Target, a DUF488 family protein from Muribaculaceae: MKIYTSYFGNAKALAKEGIKIVSIACWQPRFLSVPVVMSDVAPTPWMVKKASHQQYLDAYRQILSRLDPYEFIERLERTCGGSDVALCCYEKPDDFCHRHLLAQYLTQQTGVEIKEFVSTPPAPKKPEKIEPPSLFDDL

Starting minibinder, 77 residues: GLDEEKMIEDFKPMLDMFAEEFDPEDFLKYKENMVEMFLDYYSDEITPEQREYFQPYFYYLWIKYYLKRLEKELEEQ

Backbone model:
Amino acid sequence: MKIYTSYFGNAKALAKEGIKIVSIACWQPRFLSVPVVMSDVAPTPWMVKKASHQQYLDAYRQILSRLDPYEFIERLERTCGGSDVALCCYEKPDDFCHRHLLAQYLTQQTGVEIKEFVSTPPAPKKPEKIEPPSLFDDL
Amino acid sequence: GLDEEKMIEDFKPMLDMFAEEFDPEDFLKYKENMVEMFLDYYSDEITPEQREYFQPYFYYLWIKYYLKRLEKELEEQ
Repeated sequence: MKIYTSYFGNAKALAKEGIKIVSIACWQPRFLSVPVVMSDVAPTPWMVKKASHQQYLDAYRQILSRLDPYEFIERLERTCGGSDVALCCYEKPDDFCHRHLLAQYLTQQTGVEIKEFVSTPPAPKKPEKIEPPSLFDDL
Repeated sequence: GLDEEKMIEDFKPMLDMFAEEFDPEDFLKYKENMVEMFLDYYSDEITPEQREYFQPYFYYLWIKYYLKRLEKELEEQ
């Protein structure tokens, strides 16, 4: 089992590579079906809405301090059937995200290599005729 | 070809989630992240030119829902 970090914008690319999405977000994206959620490593609603950056870091370190890293990896393998997995949240690859703190913690504690998933862009398609959505007039 | 109606249908549940679960300030805070993540999700199905064309629509939809949420909050004062 390979472990990646990624974000929900890569969901289709991950599926094409046979990589199962594991959400570590506080809220799940309603535009796609998330197969697995690991809420014990998600930030709390307070962390997302109210915490300062330093408060967020301190709170997430506390979440990680209570995590058994070997149990977490075994749970990923059991829950995902041995498939490769991506620990996913909303933030873009270059933005700060708790998924990178989790990945660093797991690597430090167990030696597993965890990398941000890099998708291969599809070849550009020729533009089709573009029209405004008809539903725009109803808004 | 691309089905714009399908994209709007897929985006609406995210708008509903923010209208139901978040304060108006959160709409502004997360606007760019959510719109761009959603367009990234469709990046296999749209050209860069189509993305540039549709992007204002999704930002408009986000702002429209934000304004509806504010109006509701003002009515409850």

The site combines the target's aromatic Tyr7, Phe8, Trp27, Phe31 and Tyr90 with its basic Lys12, Arg30, Lys49 and Lys50. The binder's first two helices cover it, while the third initially meets the target's C-terminal tail.

All structures here are computed rather than measured, and every change in binding is a model's prediction. Each step edits the reference, meaning the best design so far.

## Step 1: Asp26Glu

Does Asp26Glu bring stronger binding than the starting design has? No, predicted binding about matches it. In helix 2, Asp26 only grazes the target's Lys49, whereas the longer glutamate forms a salt bridge with target Lys50. Binder Asn33 loses its hydrogen bond, however, so gains and losses may cancel.

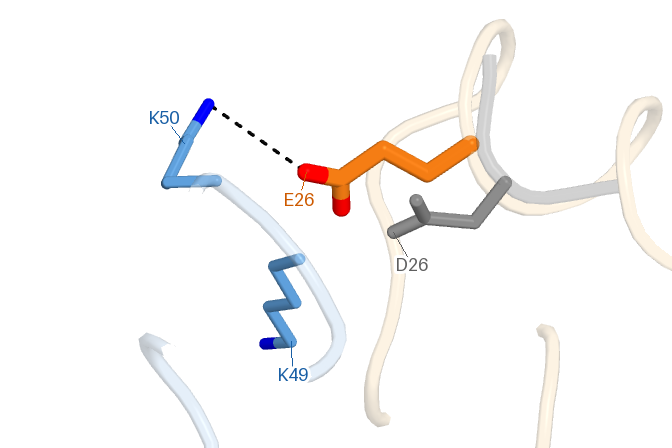
Asp26Glu near target Lys49 and Lys50, with the old side chain gray, the new one orange and target residues blue. Here and below, any dashes link polar atoms that lie close in one sampled model; the description keeps to bonds found in a majority of the models.

## Step 2: Leu2Val

If we introduce Leu2Val, what happens to binding? It is predicted to stay put. Neither side chain makes lasting contact with the target from the binder's N-terminal loop, which probably explains the indifference.

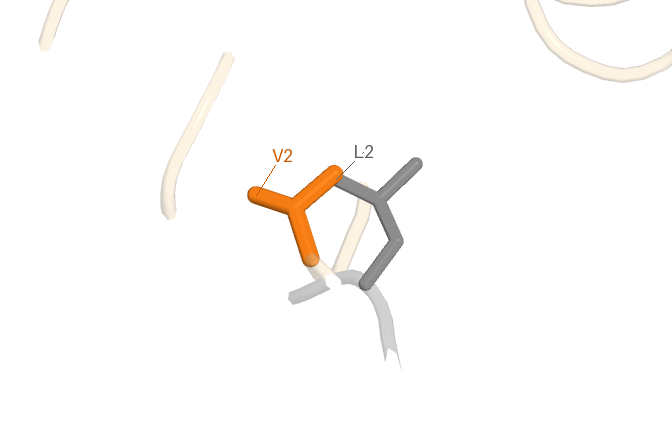
Leu2Val, with the old binder laid onto the new pose and no target residue close enough to draw.

## Step 3: Asn33Gln

Say we engineer Asn33Gln into the binder: gain, loss or no real change? A predicted gain. Asn33, in helix 2, hydrogen-bonds to the backbone of target Tyr90. Glutamine instead lies against both Tyr90 and Glu91, suggesting that its extra methylene gives a better fit along this target loop. This variant becomes the reference.

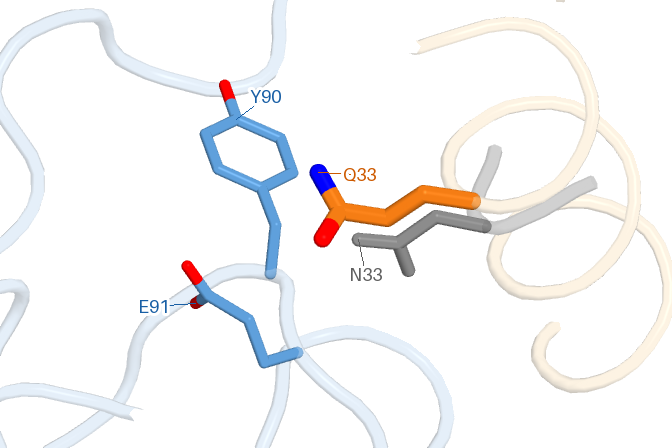
Asn33Gln beside target Tyr90 and Glu91.

## Step 4: Met34Arg

Is Met34Arg an upgrade? No, it is a predicted downgrade. Both side chains rest against target Tyr90 from helix 2, but with arginine the pose shifts, and binder Pro13 and Met14 lose their hold on target Arg30. A charged group probably suits this aromatic patch less well than methionine does.

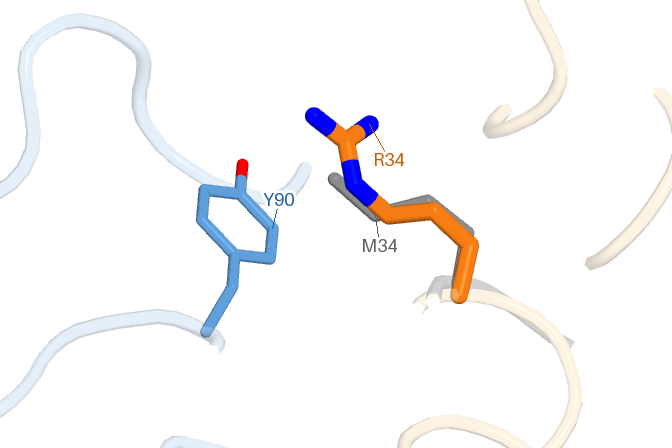
Met34Arg against target Tyr90.

## Step 5: Asp44Tyr

What happens when the binder carries Asp44Tyr? Binding is expected to stay level. Asp44, in helix 2, forms salt bridges with target Lys12 and Lys16. Tyrosine trades them for packing against the target's Lys12, Ala13 and Pro122 and a hydrogen bond to its Thr120 backbone, apparently an even exchange.

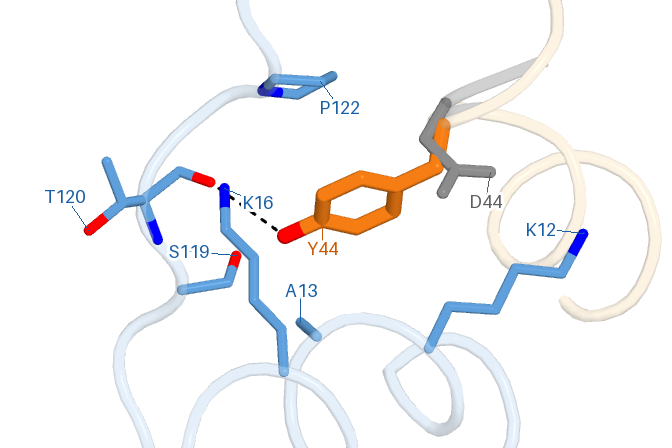
Asp44Tyr among target Lys12, Ala13, Lys16, Ser119, Thr120 and Pro122.

## Step 6: Phe22Tyr

Does Phe22Tyr strengthen binding over the reference? No, predicted binding weakens. From the loop between helices 1 and 2, either ring sits against target Trp27 and Lys49. With tyrosine, though, binder Met14 loses target Pro29 and Arg30, and binder Tyr30 stops packing against target Val48. The added hydroxyl may disturb how the neighbouring helices settle.

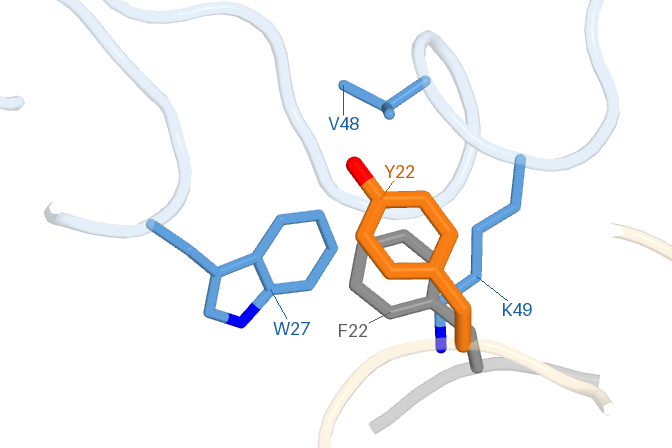
Phe22Tyr near target Trp27, Val48 and Lys49.

## Step 7: Glu4Asp

Suppose we make Glu4Asp. How does binding respond? It is predicted to fall sharply. Glu4, in helix 1, touches Pro133 in the target's tail. The variant cannot be placed on the target with confidence, so its contacts are unknown, and that one original contact hardly explains so large a drop.

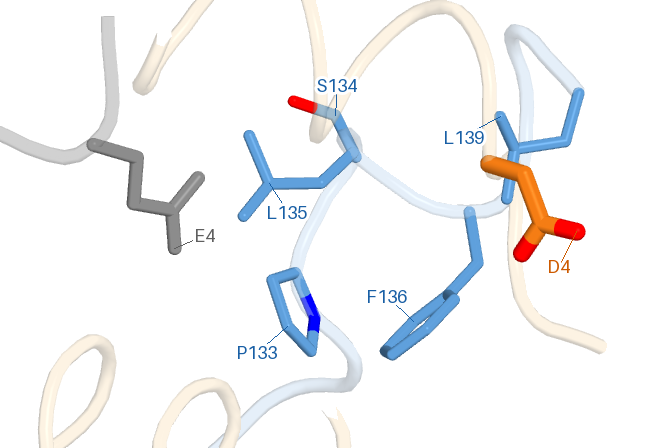
Glu4Asp laid onto the earlier design's pose, near target Pro133, Ser134, Leu135, Phe136 and Leu139.

## Step 8: Ser43Arg

With Ser43Arg built in, do we see a gain, a loss or little change? The prediction is a gain. Ser43, in helix 2, merely brushes target Pro122, while arginine hydrogen-bonds to target Tyr7 and Asn10. Its length and hydrogen-bond donors probably let it reach partners that serine cannot. The edit joins Asn33Gln in the new reference.

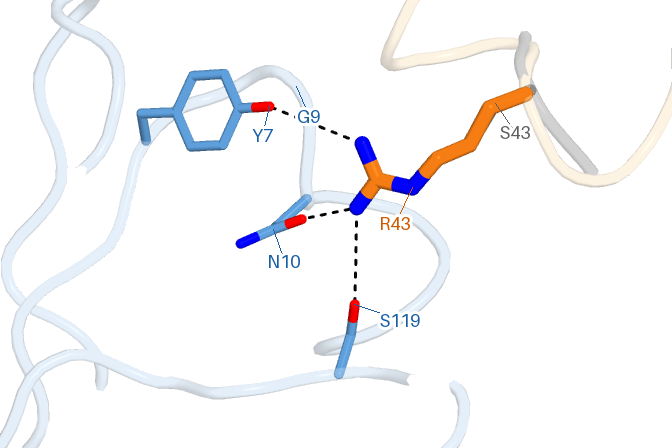
Ser43Arg near target Tyr7, Gly9, Asn10 and Ser119, with the old binder laid onto the new pose.

## Step 9: Phe22Met

Is Phe22Met an upgrade? No, the model makes it more of a sidegrade. Methionine keeps the binder loop's contact with target Trp27 but gives up Lys49, and binder Glu21 gains a salt bridge with target Arg30. A flexible nonpolar side chain seems able to stand in for the ring, though Phe22 stays in the reference.

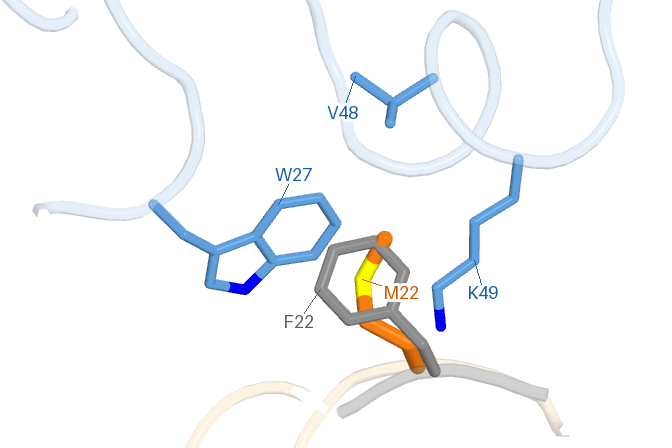
Phe22Met near target Trp27, Val48 and Lys49.

## Step 10: Phe22Asp

How does a binder carrying Phe22Asp fare? Binding is expected to deteriorate. Aspartate keeps neither of phenylalanine's contacts with target Trp27 and Lys49. Next door, binder Glu21 gains a salt bridge to Lys49 but loses its backbone hydrogen bond there and its contact with Trp27. Despite the nearby target lysines, position 22 appears to need nonpolar bulk more than negative charge.

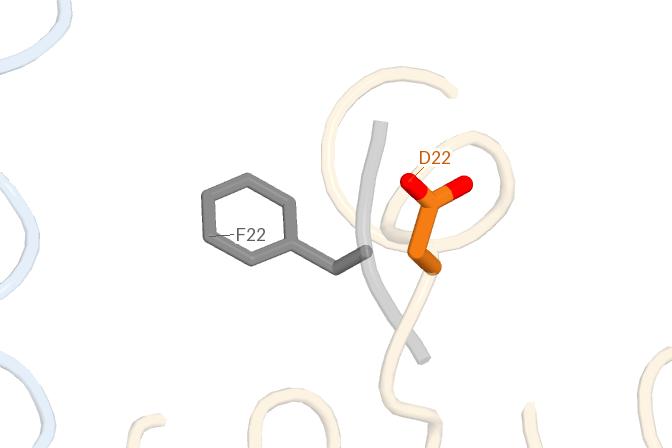
Phe22Asp, with the old binder laid onto the new pose and no target residue within drawing range.

## Step 11: Glu52Ala

Does Glu52Ala make binding stronger? No, the prediction is about equal to the reference. This helix 3 position has no persistent target contact with either residue, so removing its charge probably matters little to the interface.

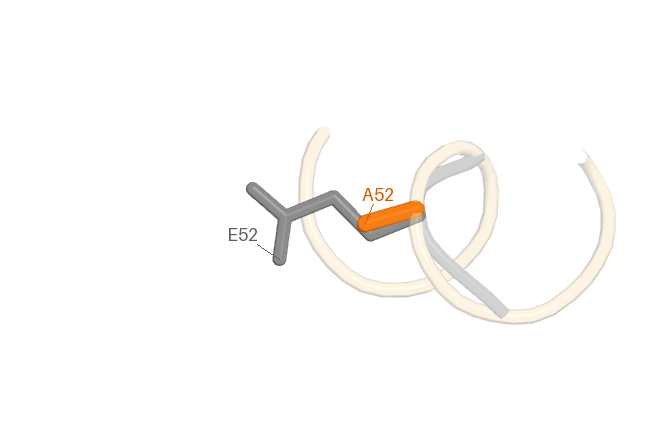
Glu52Ala, with the old binder laid onto the new pose and no target residue near enough to show.

## Step 12: Glu45Trp

If we bring in Glu45Trp, what becomes of binding? It decreases in the model. Glu45, in helix 2, both packs against target Lys12 and pairs with its charge. Tryptophan keeps only the packing, and binder Gln33 loses touch with target Glu91. The missing salt bridge is a plausible cause, since bulk does not appear to replace it here.

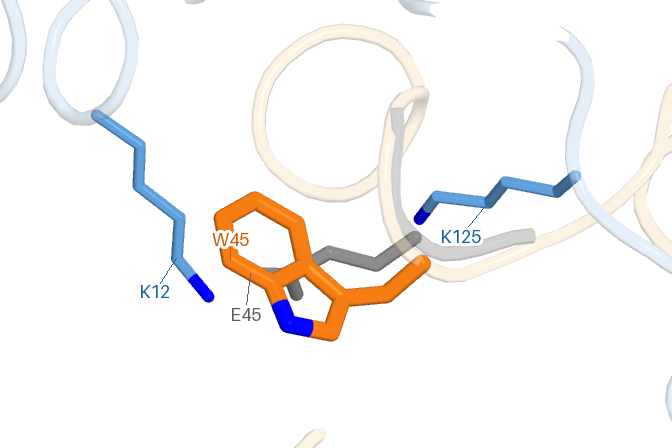
Glu45Trp near target Lys12 and Lys125, with the old binder laid onto the new pose.

## Step 13: Phe38Ile

Say we engineer Phe38Ile: gain, loss or no real change? A predicted loss. Both residues meet target Phe31 from helix 2, but with isoleucine, binder Asp23, Gln33 and Met37 lose contacts with target Lys50, Glu91 and Gly9, respectively. A smaller, branched side chain may support this face less well than a flat ring.

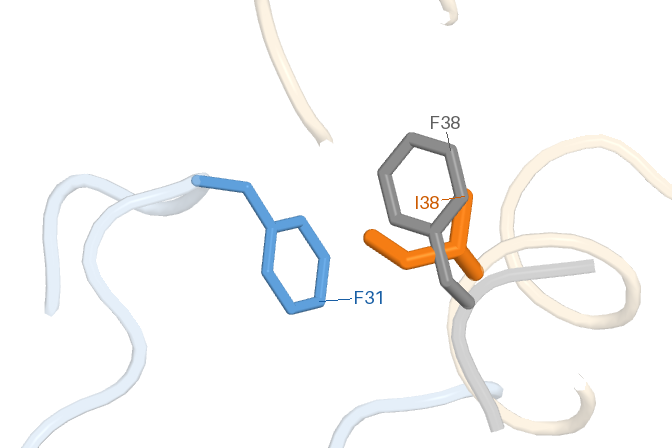
Phe38Ile against target Phe31, with the old binder laid onto the new pose.

## Step 14: Phe22Tyr

Is Phe22Tyr an upgrade now that the binder has Arg43? No, it is a large predicted downgrade. This time tyrosine loses the loop's steady contacts with target Trp27 and Lys49, the pose shifts, and binder Met14 leaves target Pro29 and Phe31. Since methionine is tolerated and aspartate is not, the likeliest reading is that a polar group fits poorly here.

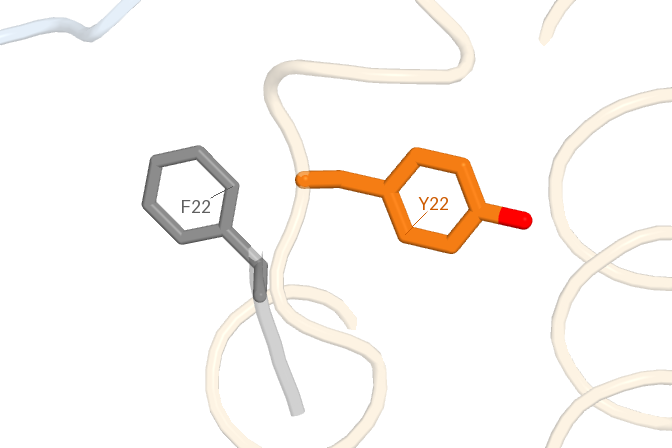
Phe22Tyr, with the old binder laid onto the new pose and no target residue close enough to draw.

## Step 15: Leu28His

What happens when the binder carries Leu28His? Binding is predicted to worsen. Neither residue at this helix 2 position steadily touches the target, yet binder Gln33 loses target Tyr90 and Glu91, and binder Glu45 stops packing against target Lys12. Direct contacts offer no explanation, though leucine may help hold the binder's own shape.

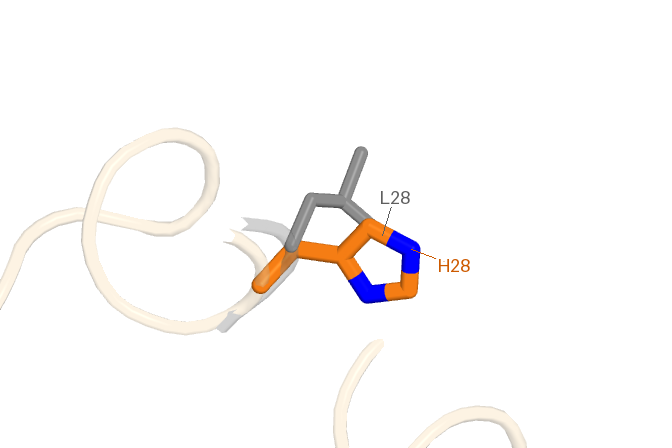
Leu28His, with the old binder laid onto the new pose and no target residue within drawing range.

## Step 16: Pro13Ser

Does Pro13Ser bring stronger binding than the reference has? No, predicted binding is much the same. Pro13, in helix 1, rests on target Arg30, while serine only skims Arg30 and Phe31. Binder Asp10 picks up a contact with Phe31, perhaps offsetting this and other lost contacts.

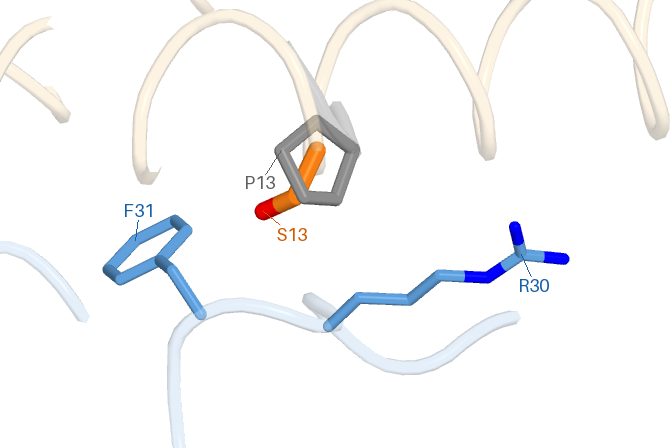
Pro13Ser near target Arg30 and Phe31.

## What this target wants

The best design carries Asn33Gln/Ser43Arg. It is predicted to bind far better than the starting design, with a confidently modelled interface.

Final sequence: GLDEEKMIEDFKPMLDMFAEEFDPEDFLKYKEQMVEMFLDYYRDEITPEQREYFQPYFYYLWIKYYLKRLEKELEEQ

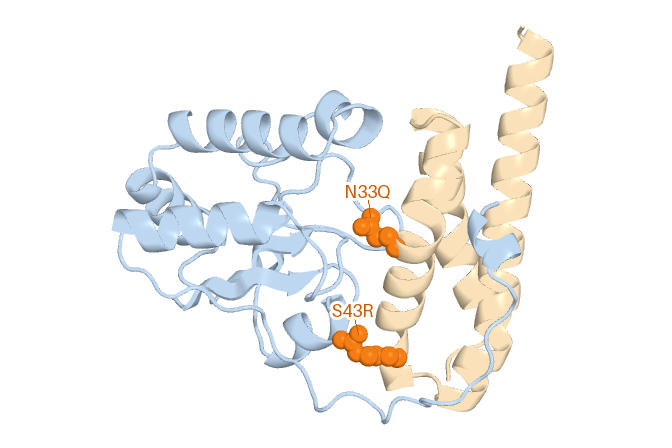
The whole final complex, with the target pale blue, the binder pale orange and the side chains that differ from the start as orange spheres.

The predictions favor a largely nonpolar centre on the first two helices and their connecting loop. Binder Met14, Met17, Met34, Met37, Phe38 and Tyr41 cover the target's aromatic patch, although of these only Met34 and Phe38 are tested, and both outperform their replacements. Binder position 22 does best with phenylalanine or methionine against target Trp27.

Around that centre, the model prefers long polar side chains on the binder: Gln33 along target Tyr90 and Glu91, Arg43 reaching target Tyr7 and Asn10, and Glu45 paired with target Lys12. Binder Glu20 and Asp23 supply further salt bridges, to target Arg30 and Lys50, while binder positions 2, 13, 26, 44 and 52 tolerate the edits tried.

The predictions argue against polar groups at binder position 22, arginine at 34, isoleucine at 38 and tryptophan at 45. They also favor keeping binder Glu4 and Leu28, whose importance the contacts alone would not reveal.